Interviewer: The target is a glycosyltransferase from Geobacteraceae, and the site is a surface of helices and loops.

The target sequence is: MKRALAIFAKTPIPGLVKTRLSPPLSLQQGAELYRCMLLDTIARVQKLNADTVLFYEGESDFFHKSAPHSTLMRQHDGGLGTRLEQAFDQLAQLGYDSSVVIGSDAPDLPLVYLEDAFARLEGGSDTVFGPASDGGYYLVGVRGGVGSIFQGIPWSTAKVLETSLKQAQASGFSSTLLPPWYDVDSYQDLLRPGLSDPLNGAPLTRSFLAHLCPETLAQTADAV

The starting minibinder, 87 residues long, is: MSPEERAAEAWKREILEEIALMTGEQIEAFIRWVEGVIRLLERPDEQMRASVEARARQFGVSPEEAREFKLSLLRWLLERLREARRR

Predicted starting complex, target first:
């Protein structure tokens, strides 16, 4: 069984990533946090028995330097549905029997959830989804030959997972769900305990957060 | 020494080097973070239970064993941070 683990990522450019953390982070700090989370994600998935593929947006130089052992592919232009369909089509053309796509917003995502995703596809599920707290998903995987289930999805809404499951069912594809997991998108998310876990965490992200200005951290503590 | 203990010993060496480079303000912030994580492990929400369960699966131990080991590491870390603060 040939496995691909794909990461959707952007070049970490201030003002183009993690802008919801500003304030209290500067745009530069948000971009640096994103870079740490992305590098931690890349390092985590390399522990899997799967080929790592980076589907990137932006300039390739960052990814050539930061992920020299990963296959790099430029994301297709268009909406997220088109990008996902093209990514899974490209992975199928490369001969992968099971393909899983994740973002770069959950650097502490348990490795066992990634293994579970492949196990479910290999066990006969046509699709697998990892539910996010916002009604979307942190992970989507397909068995080879599954294609057109990402059209008509109301991206950036709370209906994304529900609609995706309906599209798969309407196309005759089975779906399974992983346990929910949690993106780092708001400053409150930075207090989550997995980010500081020494054995299951994200060391670059943890180090960045430990070196943040205490004044910035104090503002976050008051908000909880 | 178990695989979990070996990984922890390597991590302890790395985190001590990081602490040595922190300012007093960074140490104070890290203390507050570690204290928050300890409180959440003592009264876990759904995400923390999932994290502990994933760790238990990784090391082939029970969830309670995983939680207790994680608490012991964080308490050890908290002491190292308090020592560094006093310097």
């Amino acid at each position: 069984m040939k496995r691909a683990l794909a990461i959707f990522a952007k070049t970490p450019i201030p003002g183009l990533v993690k802008t919801r953390l500003s304030p209290p982070l500067s745009l530069q700090q948000g971009a640096e946090l994103y870079r740490c989370m992305l590098l931690d994600t890349i390092a985590r998935v390399q522990k899997l028995n799967a080929d790592t593929v980076l589907f990137y947006e932006g300039e390739s130089d960052f990814f050539h330097k930061s992920a020299p052992h990963s296959t790099l592919m430029r994301q297709h232009d268009g909406g997220l549905g088109t990008r996902l369909e093209q990514a899974f089509d490209q992975l199928a053309q490369l001969g992968y029997d099971s393909s899983v796509v994740i973002g770069s917003d959950a650097p502490d995502l348990p490795l066992v959830y990634l293994e579970d995703a492949f196990a479910r596809l290999e066990g006969g599920s046509d699709t697998v989804f990892g539910p996010a707290s916002d009604g979307g998903y942190y992970l989507v995987g397909v068995r080879g030959g599954v294609g057109s289930i990402f059209q008509g999805i109301p991206w950036s809404t709370a209906k994304v997972l529900e609609t995706s499951l309906k599209q798969a069912q309407a196309s005759g594809f089975s779906s399974t769900l992983l346990p929910p997991w949690y993106d780092v998108d708001s400053y409150q998310d930075l207090l989550r305990p997995g980010l500081s876990d020494p054995l299951n965490g994200a060391p670059l992200t943890r180090s960045f957060l430990a070196h943040l200005c205490p004044e910035t951290l104090a503002q976050t503590a008051d908000a909880v | 020494m178990s695989p979990e203990e070996r990984a922890a010993e390597a991590w302890k060496r790395e985190i001590l080097e990081e602490i040595a480079l922190m300012t007093g303000e960074q140490i104070e912030a890290f203390i507050r973070w570690v204290e928050g994580v300890i409180r959440l492990l003592e009264r876990p929400d759904e995400q923390m239970r999932a994290s502990v369960e994933a760790r238990a699966r990784q090391f082939g131990v029970s969830p309670e064993e995983a939680r207790e080991f994680k608490l012991s590491l964080l308490r050890w870390l908290l002491e190292r941070l308090r020592e560094a603060r006093r310097r």

Where does it stand?

Designer: It has no reliable predicted pose. Every structure and binding effect here is computed, not measured. Each round modifies the incumbent, the best design so far.

Interviewer: Binder Q58, in helix 3, has no assignable contacts yet. Tell me if Q58E compromises binding.

Designer: It doesn't; predicted binding strengthens, and the substitution stays. E58 only grazes target V112, so its contacts don't explain the gain.

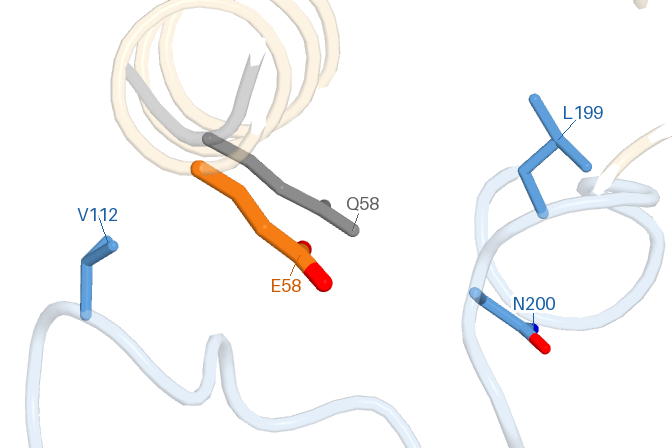
Q58E is shown with the old side chain gray, the new one orange, and target V112, L199 and N200 blue. The close-ups each come from a single predicted structure, whose polar contacts are dashed; a bond that most other predictions lack is treated as absent in the text.

Interviewer: Binder R57, in helix 3, rests on target V112 and forms a salt bridge with D116; binder L73, in helix 4, meets target L199. Does R57Y/L73V disrupt association?

Designer: Yes, predicted association is severely disrupted, leaving no credible pose. Tyrosine cannot keep the salt bridge and valine has less reach, so either could be responsible.

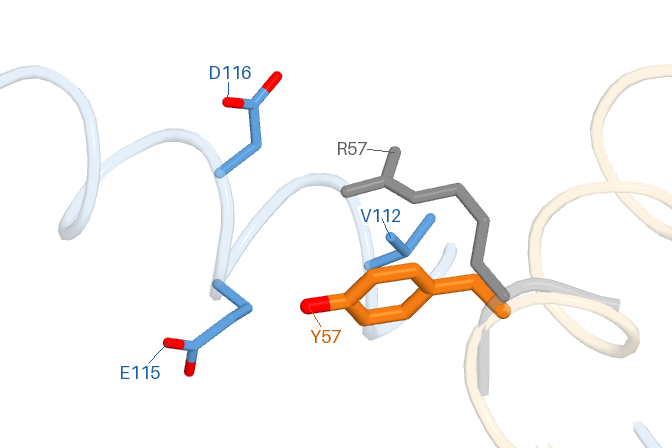
R57Y is shown near target V112, E115 and D116.

Interviewer: Binder I15, in helix 1, brushes target R206, and binder F30, in helix 2, lies against target A210. Good or bad for binding: I15H/F30I?

Designer: Very bad, by prediction, with no dependable placement. A more polar histidine or the missing phenyl ring may disturb packing; this round cannot separate them.

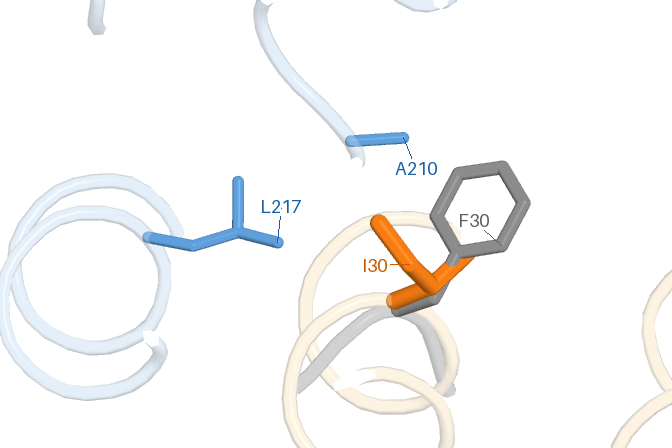
F30I is overlaid on the earlier pose, beside target A210 and L217.

Interviewer: In helix 3, binder A50 skims target Y113 and W181, while binder S51 hydrogen-bonds to target D197. Tell me if A50Y/S51E compromises binding.

Designer: It doesn't; modelled binding improves, making this the incumbent. Y50 lies against target P179 and P180, and prolines suit aromatic rings. E51 contacts target W181, forms a salt bridge with R192 and hydrogen-bonds to the G194 backbone. Both plausibly help, though the pose also shifts, changing contacts elsewhere.

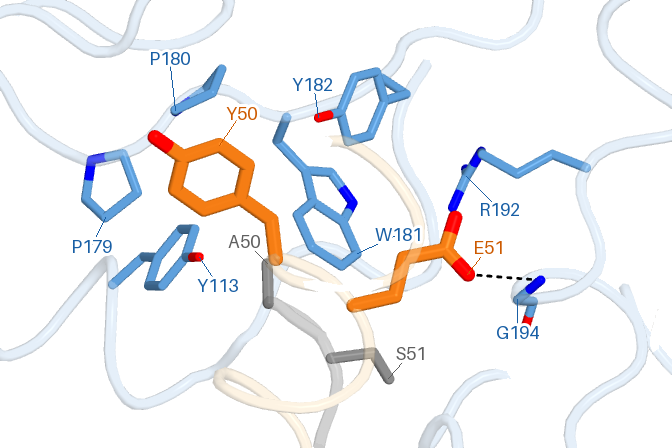
A50Y/S51E is shown with target P179, P180, W181, R192 and G194.

Interviewer: Binder Q47, also in helix 3, touches target Y182 and R192, the arginine paired with binder E51. Does Q47E/E51Q disrupt association?

Designer: No, predicted association is about the same, and the incumbent stays. E47 takes over the salt bridge, while Q51 keeps target W181 and the G194 hydrogen bond. Apparently either position can supply the negative charge.

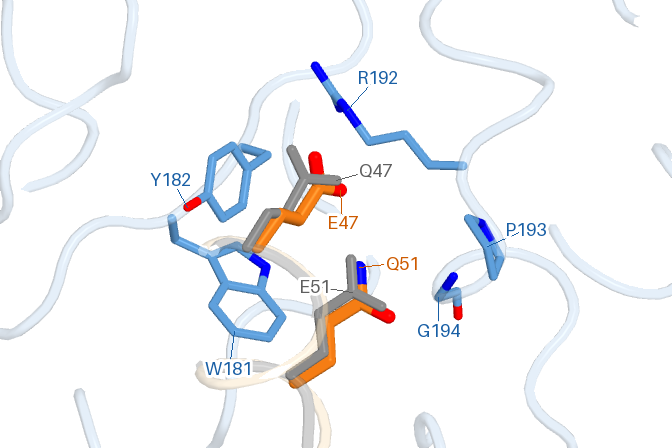
Q47E/E51Q is shown with target W181, Y182, R192 and G194.

Interviewer: Further along helix 3, binder R55 and F59 contact target N200 and L199, respectively. Good or bad for binding: R55V/F59I?

Designer: Neither, in the prediction, so the pair isn't kept. V55 settles against target L199, while I59 hardly reaches it. One hydrophobic contact may compensate for the other.

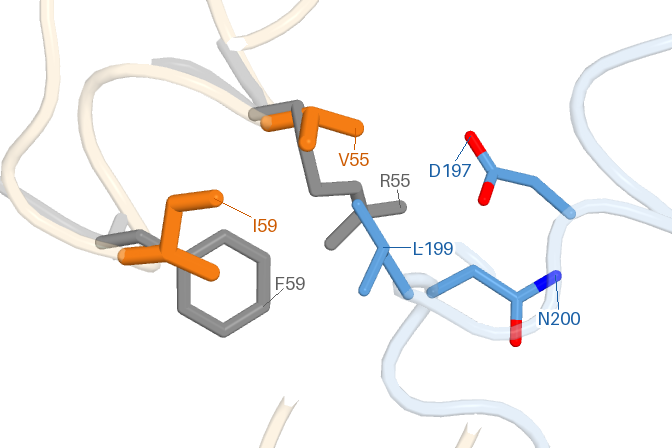
R55V/F59I is shown near target D197, L199 and N200.

Interviewer: Binder A54, in helix 3, nestles among target P110, Y113 and W181; binder F69, in helix 4, touches target L199. Tell me if A54L/F69A compromises binding.

Designer: Yes, predicted binding suffers greatly, and no convincing pose remains. Leucine may overfill a space suited to alanine, while F69A removes a large hydrophobic group. Either could account for it.

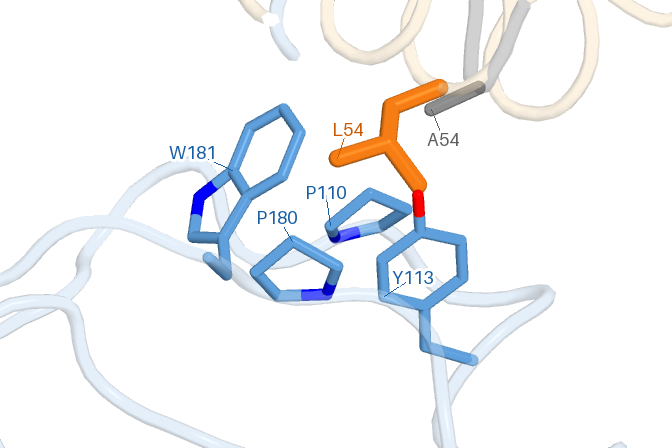
A54L is overlaid on the earlier pose, among target P110, Y113, P180 and W181.

Interviewer: Binder E4, in helix 1, touches target L199, while binder P63, in helix 4, has no lasting target contact. Does E4M/P63V disrupt association?

Designer: No, computed association is promoted, and both carry forward. M4 meets the same leucine, which may prefer a nonpolar neighbour. V63 still lacks a consistent target partner, though replacing proline could affect its helix, so the credit is unresolved.

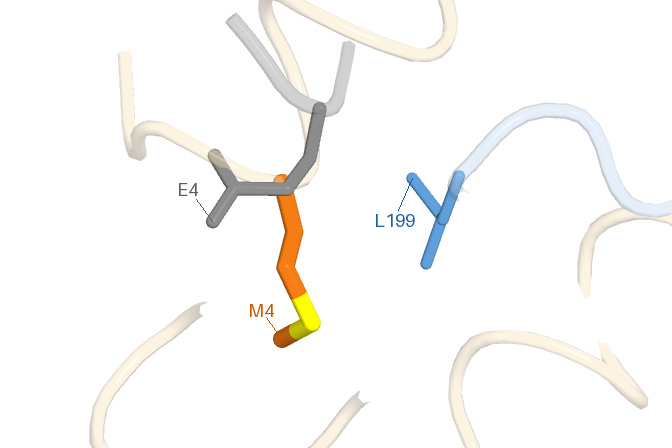
E4M is shown beside target L199.

Interviewer: Binder A29, in helix 2, sits against target A218. Binder E51 holds target W181, R192 and G194, though close to the like-charged D108. Good or bad for binding: A29V/E51L?

Designer: Very bad, as modelled. V29 contacts target P214 and L217 instead. L51 touches target W181, G194 and D197 but loses the salt bridge and hydrogen bond. That loss is a likely cause, although added bulk at binder position 29 may contribute.

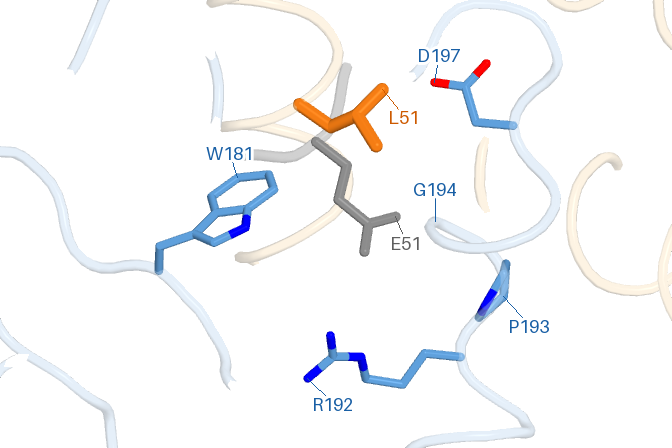
E51L is shown with target W181, R192, G194 and D197.

Interviewer: So binder A29 remains against target A218, and binder E58 lightly brushes target V112 and L199. Tell me if A29Y/E58Y compromises binding.

Designer: Yes, binding is predicted to weaken. Y29 reaches target P214, L217 and A218, and Y58 meets target L111 and V112. But the pose shifts, and binder M4, V37 and Q47 lose contacts. Accommodating the rings may cost more than they add.

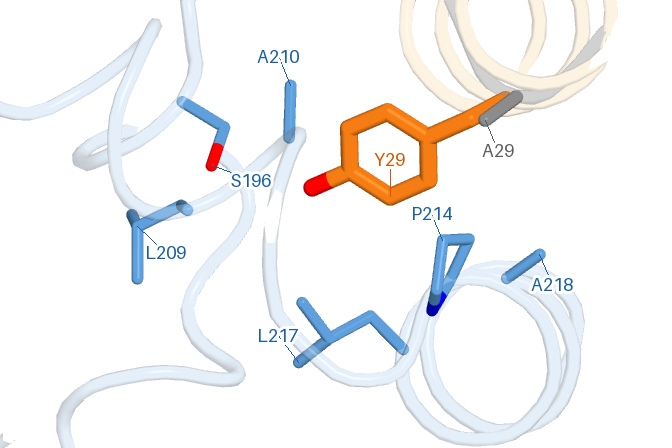
A29Y is shown near target P214, L217 and A218, with the old binder overlaid on the new pose.

Interviewer: Binder E18, in helix 1, touches and hydrogen-bonds to target H211; binder L71, in helix 4, has no regular target partner. Does E18L/L71K disrupt association?

Designer: No, predicted association improves, giving a new incumbent. L18 fits against target A210 and H211, suggesting that nonpolar packing can replace the hydrogen bond. Elsewhere, binder R55 gains a hydrogen bond to the target's D108 backbone. K71 makes no persistent target contact, but could help indirectly.

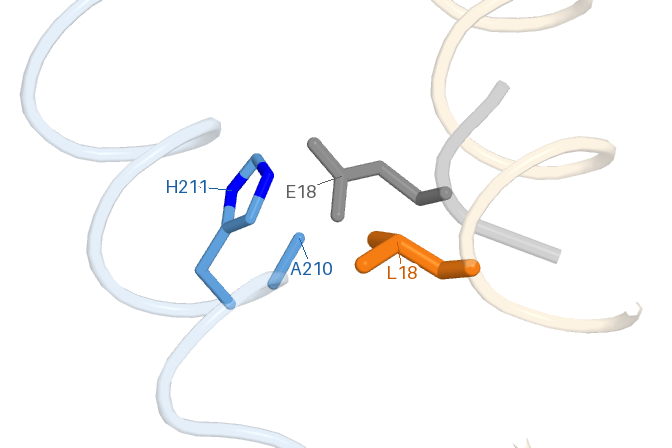
E18L is shown beside target A210 and H211.

Interviewer: In helix 1, binder W11 rests on target P198, and binder E14 hydrogen-bonds to target S207 and H211. Good or bad for binding: W11F/E14S?

Designer: Very bad for predicted binding. F11 still meets target P198, but S14 loses both partners, probably because serine is too short. The smaller ring may matter too.

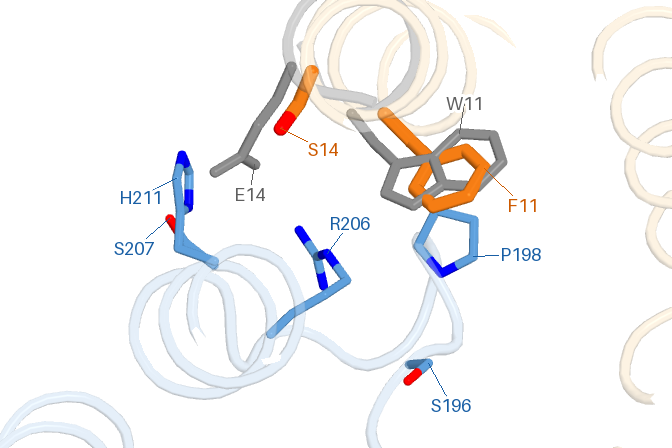
W11F/E14S is shown with target P198, S207 and H211.

Interviewer: Binder W11 and F59 lie against target P198 and L199, respectively. Tell me if W11K/F59R compromises binding.

Designer: Yes, modelled binding falls sharply. K11 still touches target P198 but brings positive charge near R206, and R59 scarcely reaches target L199. Binder E14 also loses target S207. Charges seem poorly suited to this nonpolar patch, though neither substitution is isolated.

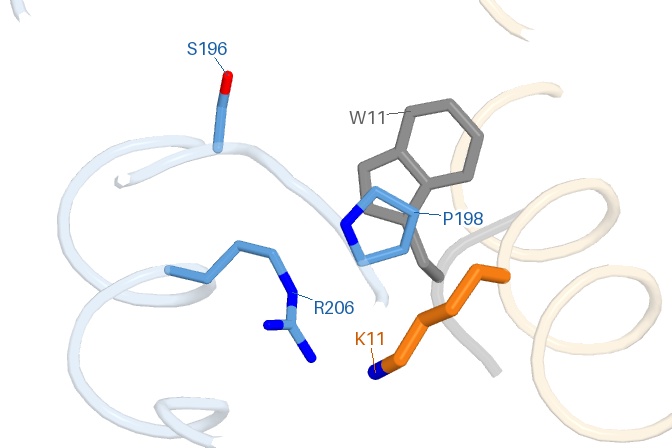
W11K is shown near target S196, P198 and R206.

Interviewer: Binder W11 sits on target P198. Binder R55 contacts target L199 and N200 and hydrogen-bonds to the D108 backbone, near the like-charged R44. Does W11L/R55K disrupt association?

Designer: Yes, severely, in the prediction. L11 keeps target P198, while K55 touches target L199 and hydrogen-bonds to its backbone. Binder A8 loses target P198, as in every round replacing W11. Tryptophan's broad ring may seat helix 1, although each replacement comes with another substitution.

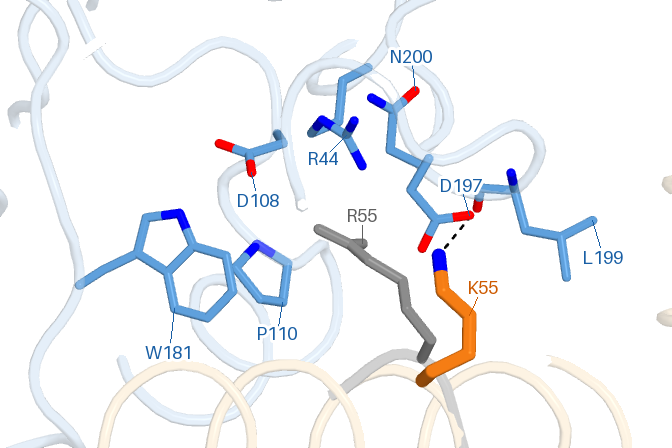
R55K is shown with target R44, D108, L199 and N200.

Interviewer: Binder F69 leans on target L199 from helix 4. Good or bad for binding: F69M?

Designer: Bad, by prediction, so F69 stays. M69 only skims target L199, and binder A8, E14 and K70 each lose some packing. This lone substitution suggests that the rigid ring supports the interface better than a flexible chain.

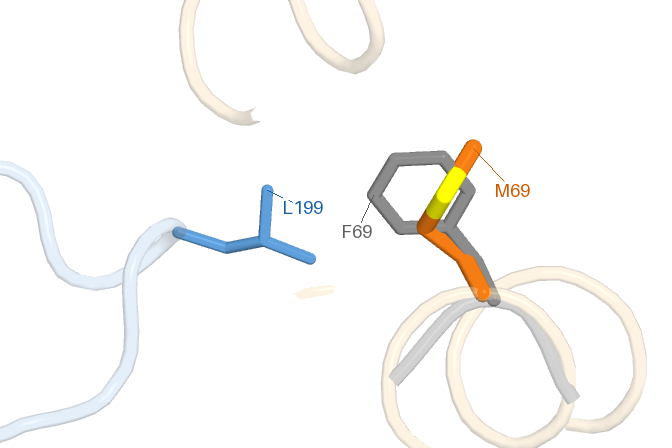
F69M is shown beside target L199.

Interviewer: Which design comes out best?

Designer: The one carrying Q58E, A50Y/S51E, E4M/P63V and E18L/L71K. It is predicted to bind far better than the start, with a confidently modelled interface.

Its sequence is: MSPMERAAEAWKREILELIALMTGEQIEAFIRWVEGVIRLLERPDEQMRYEVEARAREFGVSVEEAREFKKSLLRWLLERLREARRR

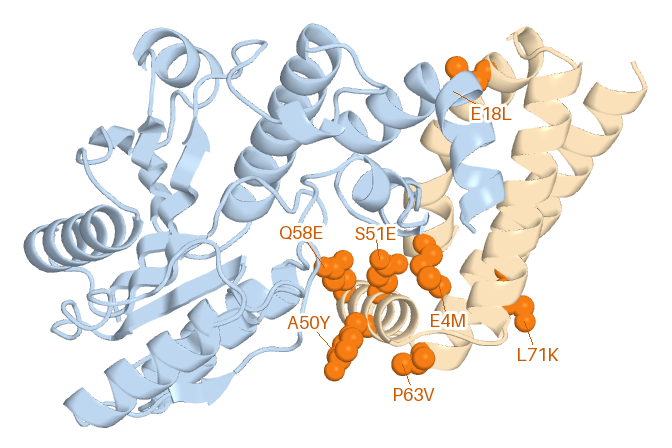
The final complex shows the target in pale blue and the binder in pale orange, with side chains that differ from the start as orange spheres.

Interviewer: What does this target want from a binder?

Designer: The predictions favor nonpolar cover over target P198 and L199, especially from aromatic binder W11 and F69, with M4 alongside. At the target helix bearing S207, A210 and H211, they favor a long hydrogen-bonding side chain at binder position 14 and leucine at 18. Binder F30 and W33 add aromatic packing around target L217 and P193.

On binder helix 3, they favor a ring at 50 for target P179 and P180, a hydrogen-bonding residue at 51, an acid at 51 or 47 for target R192, arginine at 57 for target D116, and glutamate at 58.

They discourage bulk at binder positions 29 and 54, leucine at 51, shortening E14, and replacing W11 or F69. Only Q58E and F69M appear alone, so the other preferences are inferences from paired substitutions and modelled contacts.